Fitting an antibody to a helix-turn-helix regulator

How can one binding surface accommodate positive charges, neutral amides and greasy side chains lying close together? This site on a helix-turn-helix transcriptional regulator from Apilactobacillus mixes lysines and arginines with asparagines, leucines and valines across its helices and loops. Covering the nonpolar groups also strips water from their polar neighbours, which then need new partners.

The target sequence, possibly one domain of the protein: MTILKILFTLQAARINLGYTQKDVSRLLNVNVNTIVNWEKDSSNLTFKRIKQFSSIYHIPKDMIFFGNKNEFIRNYRKNENKLIKT

The starting antibody Fv: VH: QVQLQQSGPRLVRPSQTLSLTCAISGDSVSNGNNFWSWIRQSPSRGLEWLGRTQINDYVYNDYAVSVKSRITVNPDTSRNQFTLQLNSVTPEDTALYYCARTRQDYDDDTGIYFDYWGQGTLVTVSS VL: QSALTQPASVSGSPGQSITISCTGTSSALSIYDYVNWYQQHPDKAPKVLLYEVNKPASGVSSRFSGSKSGNTASLTISGLQAEDQADYHCSSVDPFEGDVFGGGTKLTVL

A model of the two together, with the target as the first chain:
Amino acid sequence: MTILKILFTLQAARINLGYTQKDVSRLLNVNVNTIVNWEKDSSNLTFKRIKQFSSIYHIPKDMIFFGNKNEFIRNYRKNENKLIKT
Amino acid sequence: QVQLQQSGPRLVRPSQTLSLTCAISGDSVSNGNNFWSWIRQSPSRGLEWLGRTQINDYVYNDYAVSVKSRITVNPDTSRNQFTLQLNSVTPEDTALYYCARTRQDYDDDTGIYFDYWGQGTLVTVSS
Amino acid sequence: QSALTQPASVSGSPGQSITISCTGTSSALSIYDYVNWYQQHPDKAPKVLLYEVNKPASGVSSRFSGSKSGNTASLTISGLQAEDQADYHCSSVDPFEGDVFGGGTKLTVL
Repeated sequence: MTILKILFTLQAARINLGYTQKDVSRLLNVNVNTIVNWEKDSSNLTFKRIKQFSSIYHIPKDMIFFGNKNEFIRNYRKNENKLIKT
Repeated sequence: QVQLQQSGPRLVRPSQTLSLTCAISGDSVSNGNNFWSWIRQSPSRGLEWLGRTQINDYVYNDYAVSVKSRITVNPDTSRNQFTLQLNSVTPEDTALYYCARTRQDYDDDTGIYFDYWGQGTLVTVSS
Repeated sequence: QSALTQPASVSGSPGQSITISCTGTSSALSIYDYVNWYQQHPDKAPKVLLYEVNKPASGVSSRFSGSKSGNTASLTISGLQAEDQADYHCSSVDPFEGDVFGGGTKLTVL
């Protein structure tokens, strides 16, 4: 039996904690535009950044989607991302 | 070697604007790798971060909630400096004011801390 | 802001070790990965000793070490020397307040 695993985009994880992009820019010591751009496309984040986001959002890295947000949303609406095997 | 040299008046009357300048040598205020901050110190509140500025294609400013309505931090590329303006001061704004630098976190093993500080300017707010 | 609590003072004799604590007042534990320690001598600006809990800044003696357990970060100074007499400040980052500092600890070397 395949267990469905829902992934959070970086934006969804942030909003769930009530953080603004400026709040996150403080936690990661980058300017706010960097957070804006990473939320649009996180496919090139380093392992350090992945760990940092997992830490500040309190979400295991395997439950966070890292990639192009618009592609994720498009595929999610078609239910393709709901079929993630653990 | 990076040096931060502060200047500005040491006595300010209540309701006036406190203005300080931090001149930078050995680095550029427009260096997008760095944030430029103002921090103050008083016996009652200890060290208190007030705000920062960064130039990275655009000017990005971030201010502490406690002073957000009264503070402006402006970089000046032509003079290689940045300024603090704190409006409507009261005696509770009496403090030793520092400027300081932080490197932006760039995914190397670079520390994130205030690595260079100005010499400090004691500003007294009184009648 | 009192997000970080430090003892007001500590003392020790030359050659001994002392520890200064820095405790977060919130259960949001993410701020503890960004704890920095600053030393401040009288009439001088603060100088960074440790960053990211336990990493030494350039040129900082190995006598200064850091650790974290739960909500509490600790600065340990071994082999105390007279010149270690100073104020010590911890700092971290709060998403809502920005950079925050502990109240500071005055170390006296007896």

All structures here are generated by a model and all outcomes are predicted by scoring them, so nothing is measured. Antibody residues carry H: for the heavy chain or L: for the light chain, and target residues have no prefix. Numbering is sequential along each chain, and the starting design is the first running best.

Q: H:N56 grazes N31, and L:Y34 lightly touches L27 and Q52. What do H:N56L and L:Y34L do?

A: Predicted affinity is about unchanged, and the running best stays. H:L56 rests against N31 and L:L34 against L27, while H:D105 loses its hydrogen bond to Q52. Gains and losses may cancel.

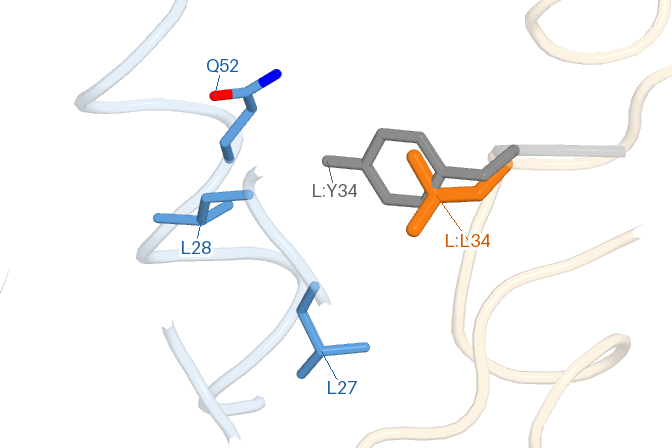
L:Y34L beside L27, L28 and Q52, with the old side chain gray, the new one orange and target residues blue. In every panel, a dashed line is a polar contact in that particular model; the description keeps to bonds found in a majority of the models.

Q: H:Y60 lies against N31, V32 and N33. L:P95 contacts Y19, D23 and L27, and its backbone hydrogen-bonds to R26. How do H:Y60R and L:P95N fare?

A: The candidate is far less likely to bind, by the model. It has no reliable pose from which to read contacts. Trading either ring for a flexible polar side chain plausibly costs packing.

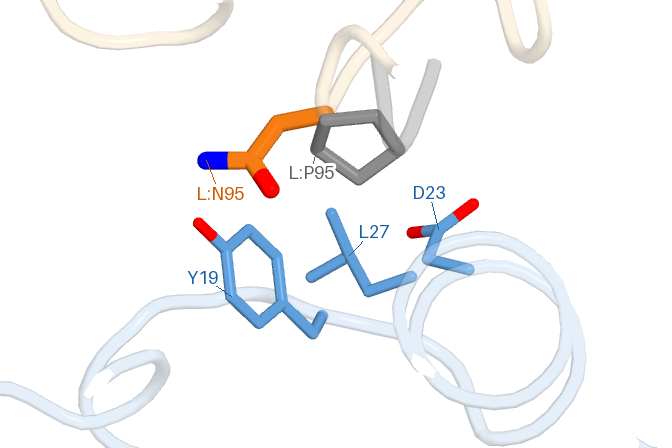
L:P95N overlaid on the earlier pose, near Y19, D23 and L27.

Q: H:F35 covers N29 and V30, while L:P95 meets Y19, D23, R26 and L27. What follows from H:F35Q with L:P95W?

A: The predicted effect is strongly negative, and the antibody's placement becomes uncertain. Glutamine lacks phenylalanine's broad nonpolar face, and tryptophan may overfill the proline's space.

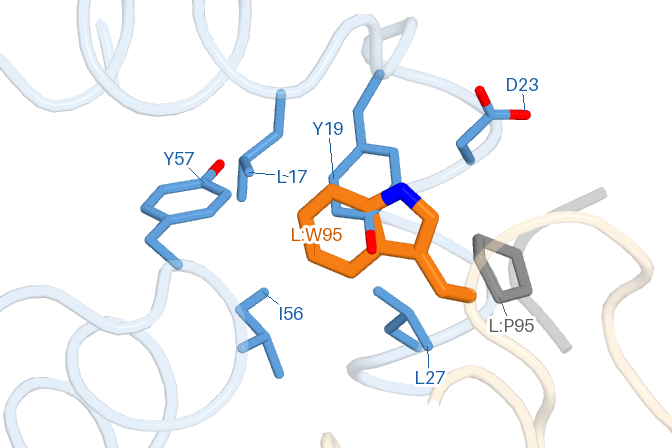
L:P95W on the earlier pose, with neighbours including Y19, L27 and I56.

Q: H:Q54 hydrogen-bonds to N31, and L:S30 has no consistent target contact. What about H:Q54Y with L:S30G?

A: Predicted affinity is much lower, with no dependable complex to inspect. Tyrosine may be unable to reproduce the pairing between amides, or glycine may loosen the first light-chain loop.

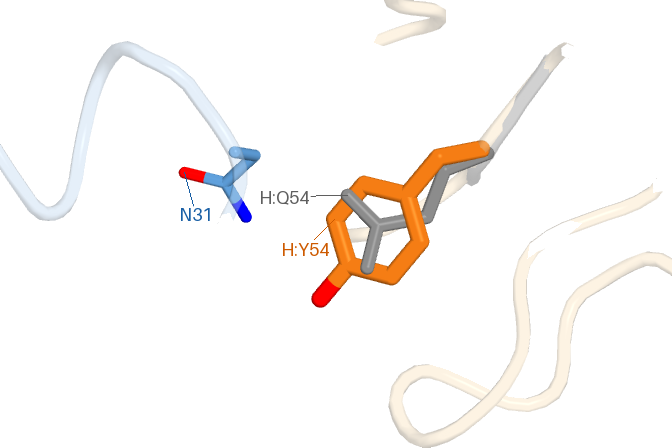
H:Q54Y superimposed on the earlier pose beside N31.

Q: H:R52 hydrogen-bonds to N29, and L:G98 just reaches R26. How does a candidate with H:R52G and L:G98I compare?

A: It is far inferior by the score, and the model cannot place it with confidence. Glycine removes the group that bonds to N29, while isoleucine adds bulk near R26, and either could be responsible.

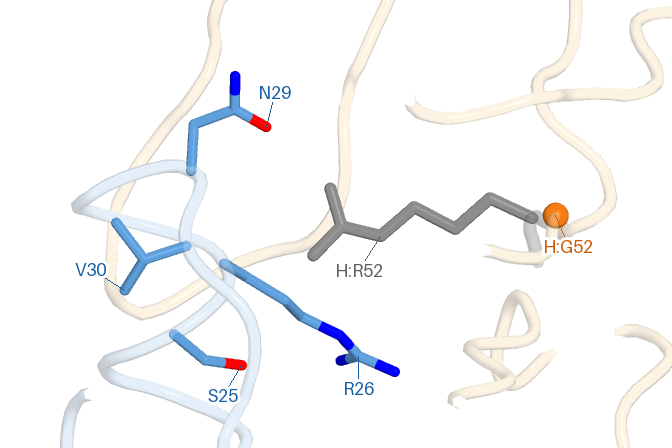
H:R52G on the earlier pose, near S25, R26, N29 and V30.

Q: H:D107 touches and hydrogen-bonds to T46, and L:V93 sits against R26 and L27. What happens with H:D107Q and L:V93Y?

A: The modelled interaction gets much weaker, leaving no trustworthy pose. Tyrosine may crowd the target helix, and losing a negative charge near a basic surface may also hurt.

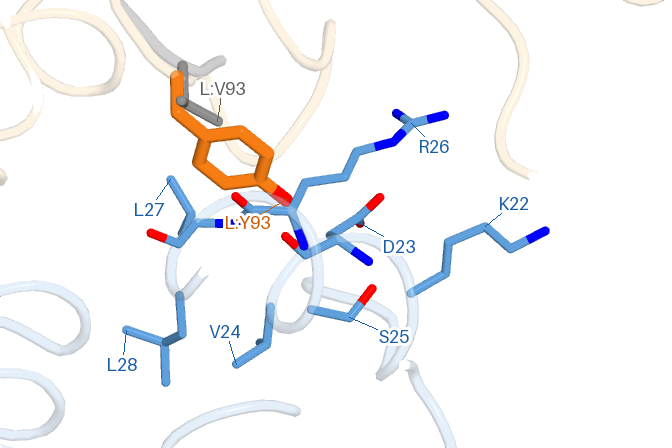
L:V93Y overlaid on the earlier pose, alongside K22 through L28.

Q: H:F35 contacts N29 and V30, whereas L:S30 has no regular target partner. What is the effect of H:F35W with L:S30Y?

A: Binding is far less likely, by the model, and the new contacts cannot be read reliably. Size may matter as well as aromaticity at H:F35, although the light-chain mutation could also explain the loss.

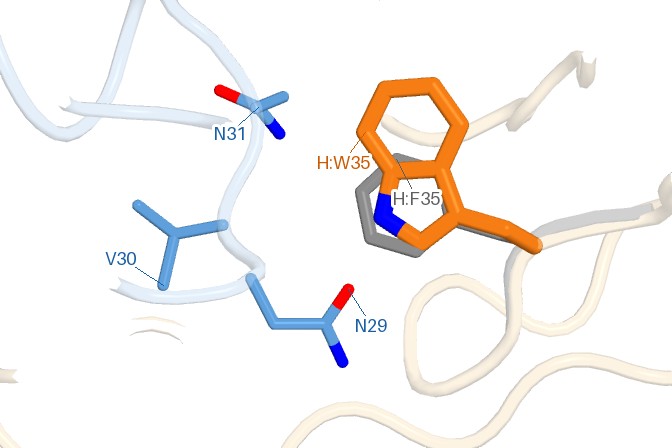
H:F35W on the earlier pose beside N29, V30 and N31.

Q: Neither H:Y58 nor L:I31 touches the target consistently. What comes of H:Y58D with L:I31R?

A: Predicted affinity is higher, and both mutations enter the running best. L:R31 hydrogen-bonds to Y19 and leans on the target's histidine H58, while H:D58 still lacks a steady partner. Nearby, L:Y32 gains a hydrogen bond to Y19 and L:Y34 to the L27 backbone, though H:D108 loses its backbone bond to K48. Arginine's reach may help engage this light-chain loop, but the added acid could also suit the basic target.

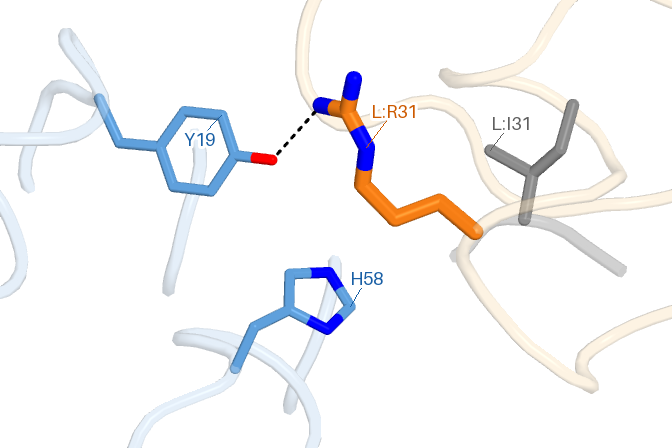
L:I31R near Y19 and H58, with the earlier binder overlaid on the candidate's pose.

Q: L:R31 now meets Y19 and H58, and L:P95 still meets Y19, D23, R26 and L27. How do L:R31S and L:P95K perform?

A: The candidate is inferior by the score. L:S31 trades the arginine's contacts for a backbone hydrogen bond to S55. L:K95 keeps the proline's partners except D23, and the hydrogen bonds from L:Y32 and L:Y34 disappear. A looser fit around Y19 and D23 is a plausible cause.

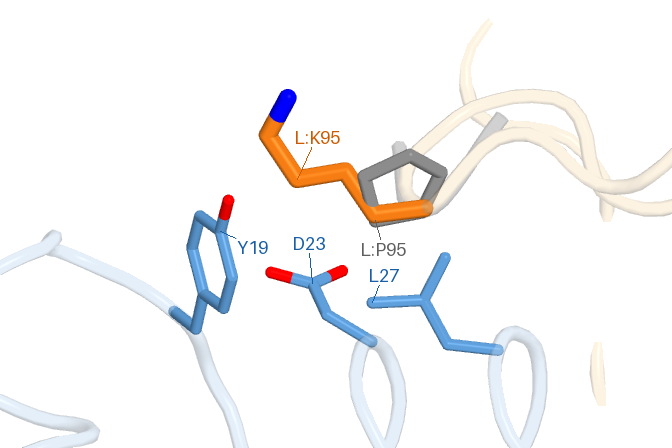
L:P95K with Y19, D23 and L27.

Q: H:Q104 rests on V30, and L:G98 brushes R26. What do H:Q104G and L:G98A bring?

A: The result is a large negative predicted effect, with no convincing pose. Glycine removes the side chain next to V30 and may slacken the third heavy-chain loop. Alternatively, L:G98 may have no room even for a methyl group.

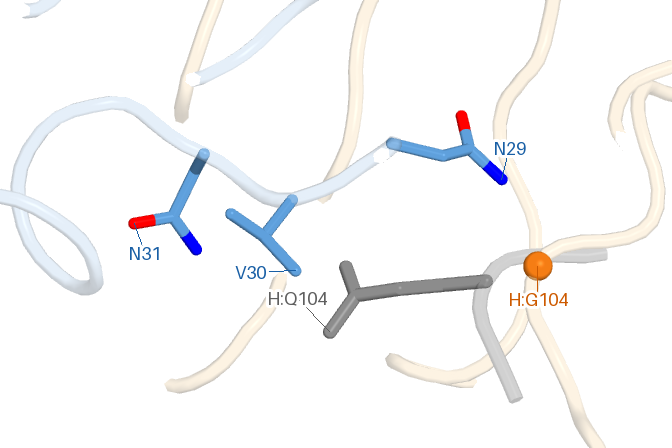
H:Q104G on the earlier pose, near N29, V30 and N31.

Q: H:F35 lies over N29 and V30, and the H:R103 backbone hydrogen-bonds to N29. What happens with H:F35A and H:R103G?

A: Predicted affinity is far lower. The antibody shifts, both new residues only skim N31, and the hydrogen bonds from H:R52 to N29 and H:Q54 to N31 vanish. The larger side chains probably help align this polar network, though their roles cannot be separated.

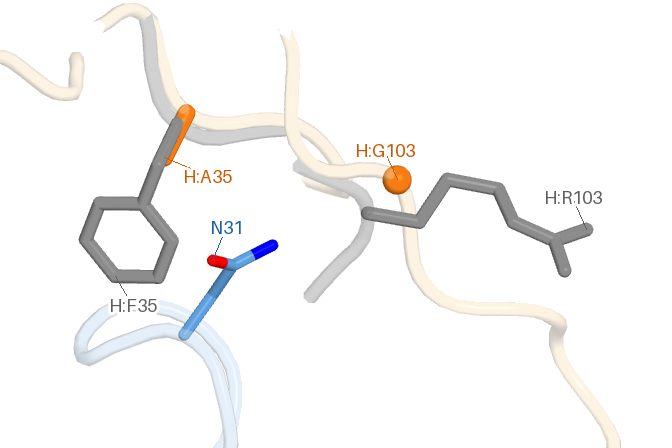
H:F35A and H:R103G near N31, with the earlier binder overlaid on the candidate's pose.

Q: In the running best, H:Y60 contacts N31 and N33, hydrogen-bonding to the latter, and H:Q104 touches V30. How do H:Y60F and H:Q104D compare?

A: The modelled interaction gets stronger, and this candidate becomes the running best. H:F60 spans N31, V32 and N33, while H:D104 keeps V30 and hydrogen-bonds to the N31 backbone. H:T102 gains a bond to N29 and the H:N61 backbone to K22, although some bonds to R26 and L27 are lost. Aspartate's short carboxylate likely suits a backbone NH, and the ring seems to manage without its hydroxyl, but neither mutation is tested alone.

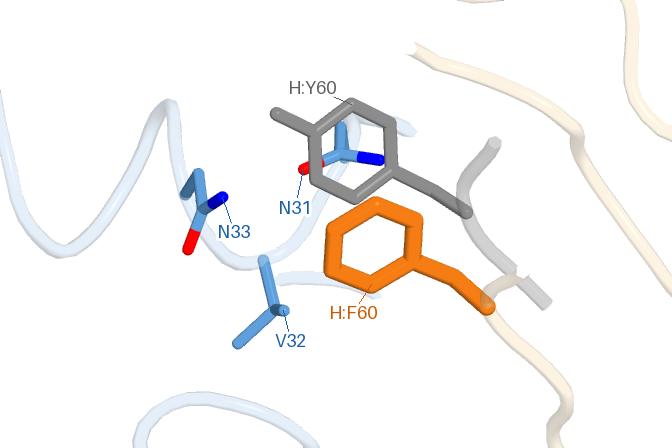
H:Y60F beside N31, V32 and N33.

Q: H:T110 has no lasting target contact, and H:I112 presses against N29. What follows from H:T110P with H:I112L?

A: The predicted effect is negative. H:P110 reaches L28 and Q52, and H:L112 retains N29, but packing is lost between H:Q54 and N31 and between H:F60 and V32. A reshaped third heavy-chain loop may gain contacts at the second loop's expense.

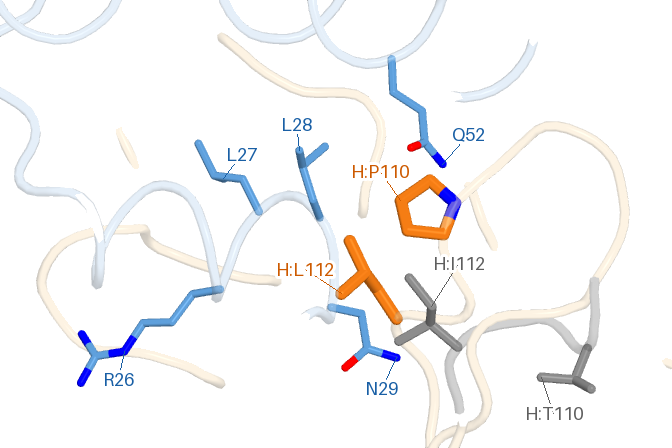
H:I112L and H:T110P with R26 through N29 and Q52.

Q: Neither H:D107 nor H:T110 has a steady target partner in the running best. What do H:D107E and H:T110P do?

A: They make binding less likely, by the model. Neither new residue engages the target. H:D108 gives up its salt bridge to K48 and its packing against K48 and R49, while H:D109 pairs with K48 instead. The acidic loop appears to settle into a poorer arrangement.

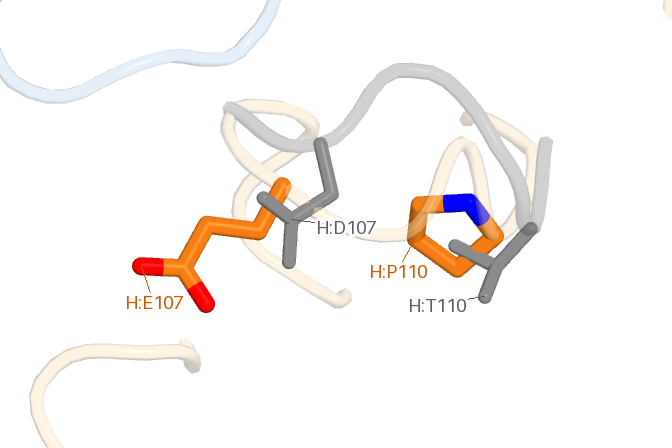
H:D107E and H:T110P, with no target residue close enough to draw.

Q: H:V59 makes no consistent target contact, and H:I112 sits against N29. How does H:V59I with H:I112L fare?

A: By the score, it is far inferior. H:I59 remains without a partner, H:L112 still touches N29, and H:T102 loses its hydrogen bond to N29. These modest changes do not explain so large a drop.

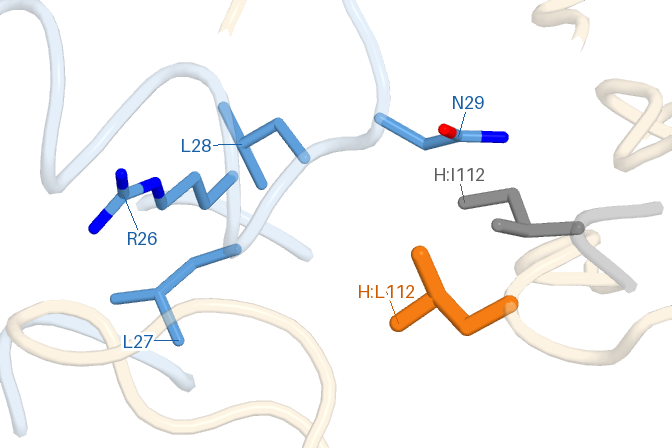
H:I112L beside R26, L27, L28 and N29.

Q: H:T110 lacks a regular target contact, and L:Y34 grazes L27, L28, Q52 and I56. What results from H:T110P with L:Y34F?

A: The modelled interaction gets weaker. L:F34 settles against L27 and I56, and H:P110 finds no steady partner. H:D108 again loses its K48 salt bridge and its packing on K48 and R49. That recurrence suggests the proline disturbs the loop, though it is never tested alone.

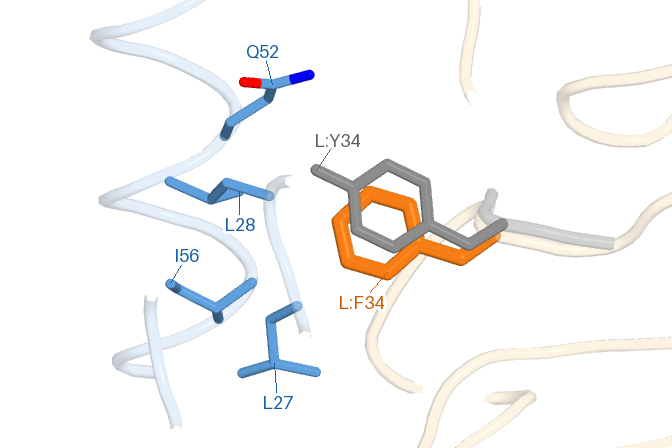
L:Y34F with L27, L28, Q52 and I56.

The best design overall carries H:Y58D, H:Y60F, H:Q104D and L:I31R. Its predicted affinity is much higher than that of the starting design, and its interface is modelled with confidence.

Its sequence: VH: QVQLQQSGPRLVRPSQTLSLTCAISGDSVSNGNNFWSWIRQSPSRGLEWLGRTQINDDVFNDYAVSVKSRITVNPDTSRNQFTLQLNSVTPEDTALYYCARTRDDYDDDTGIYFDYWGQGTLVTVSS VL: QSALTQPASVSGSPGQSITISCTGTSSALSRYDYVNWYQQHPDKAPKVLLYEVNKPASGVSSRFSGSKSGNTASLTISGLQAEDQADYHCSSVDPFEGDVFGGGTKLTVL

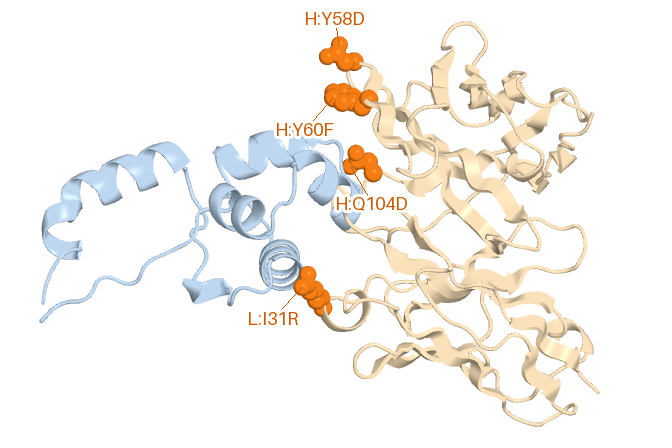
The whole final complex, with the target pale blue, the binder pale orange and side chains that differ from the start as orange spheres.

The predictions favor a binder that surrounds the target's N29 to N33 stretch with both rings and polar partners. H:F35 and H:F60 supply phenyl faces, and H:I112 adds branched nonpolar packing. H:R52, H:Q54, H:T102 and the short acid H:D104 supply hydrogen bonds. Around this centre, acids meet the target's positive charges: H:D62 pairs with R26, H:D105 and H:D108 with R49, and H:D108 and L:E52 with K48.

On the light chain, the favored arrangement puts compact L:V93 and L:P95 against L27, with aromatic L:F96 on Y19 and D23 and L:Y32 on L27 and I56. L:R31 belongs to the favored combination, although in the final complex its contact is a backbone bond to S55.

Because the mutations come in pairs, warnings about single positions are inferences. With that limit, the predictions argue against replacing H:F35 or L:P95, adding bulk at L:V93 or L:G98, and cutting H:R52, H:R103 or H:D104 down to glycine. They also disfavor proline at H:T110 and leucine at H:I112, even where the new side chain touches the target.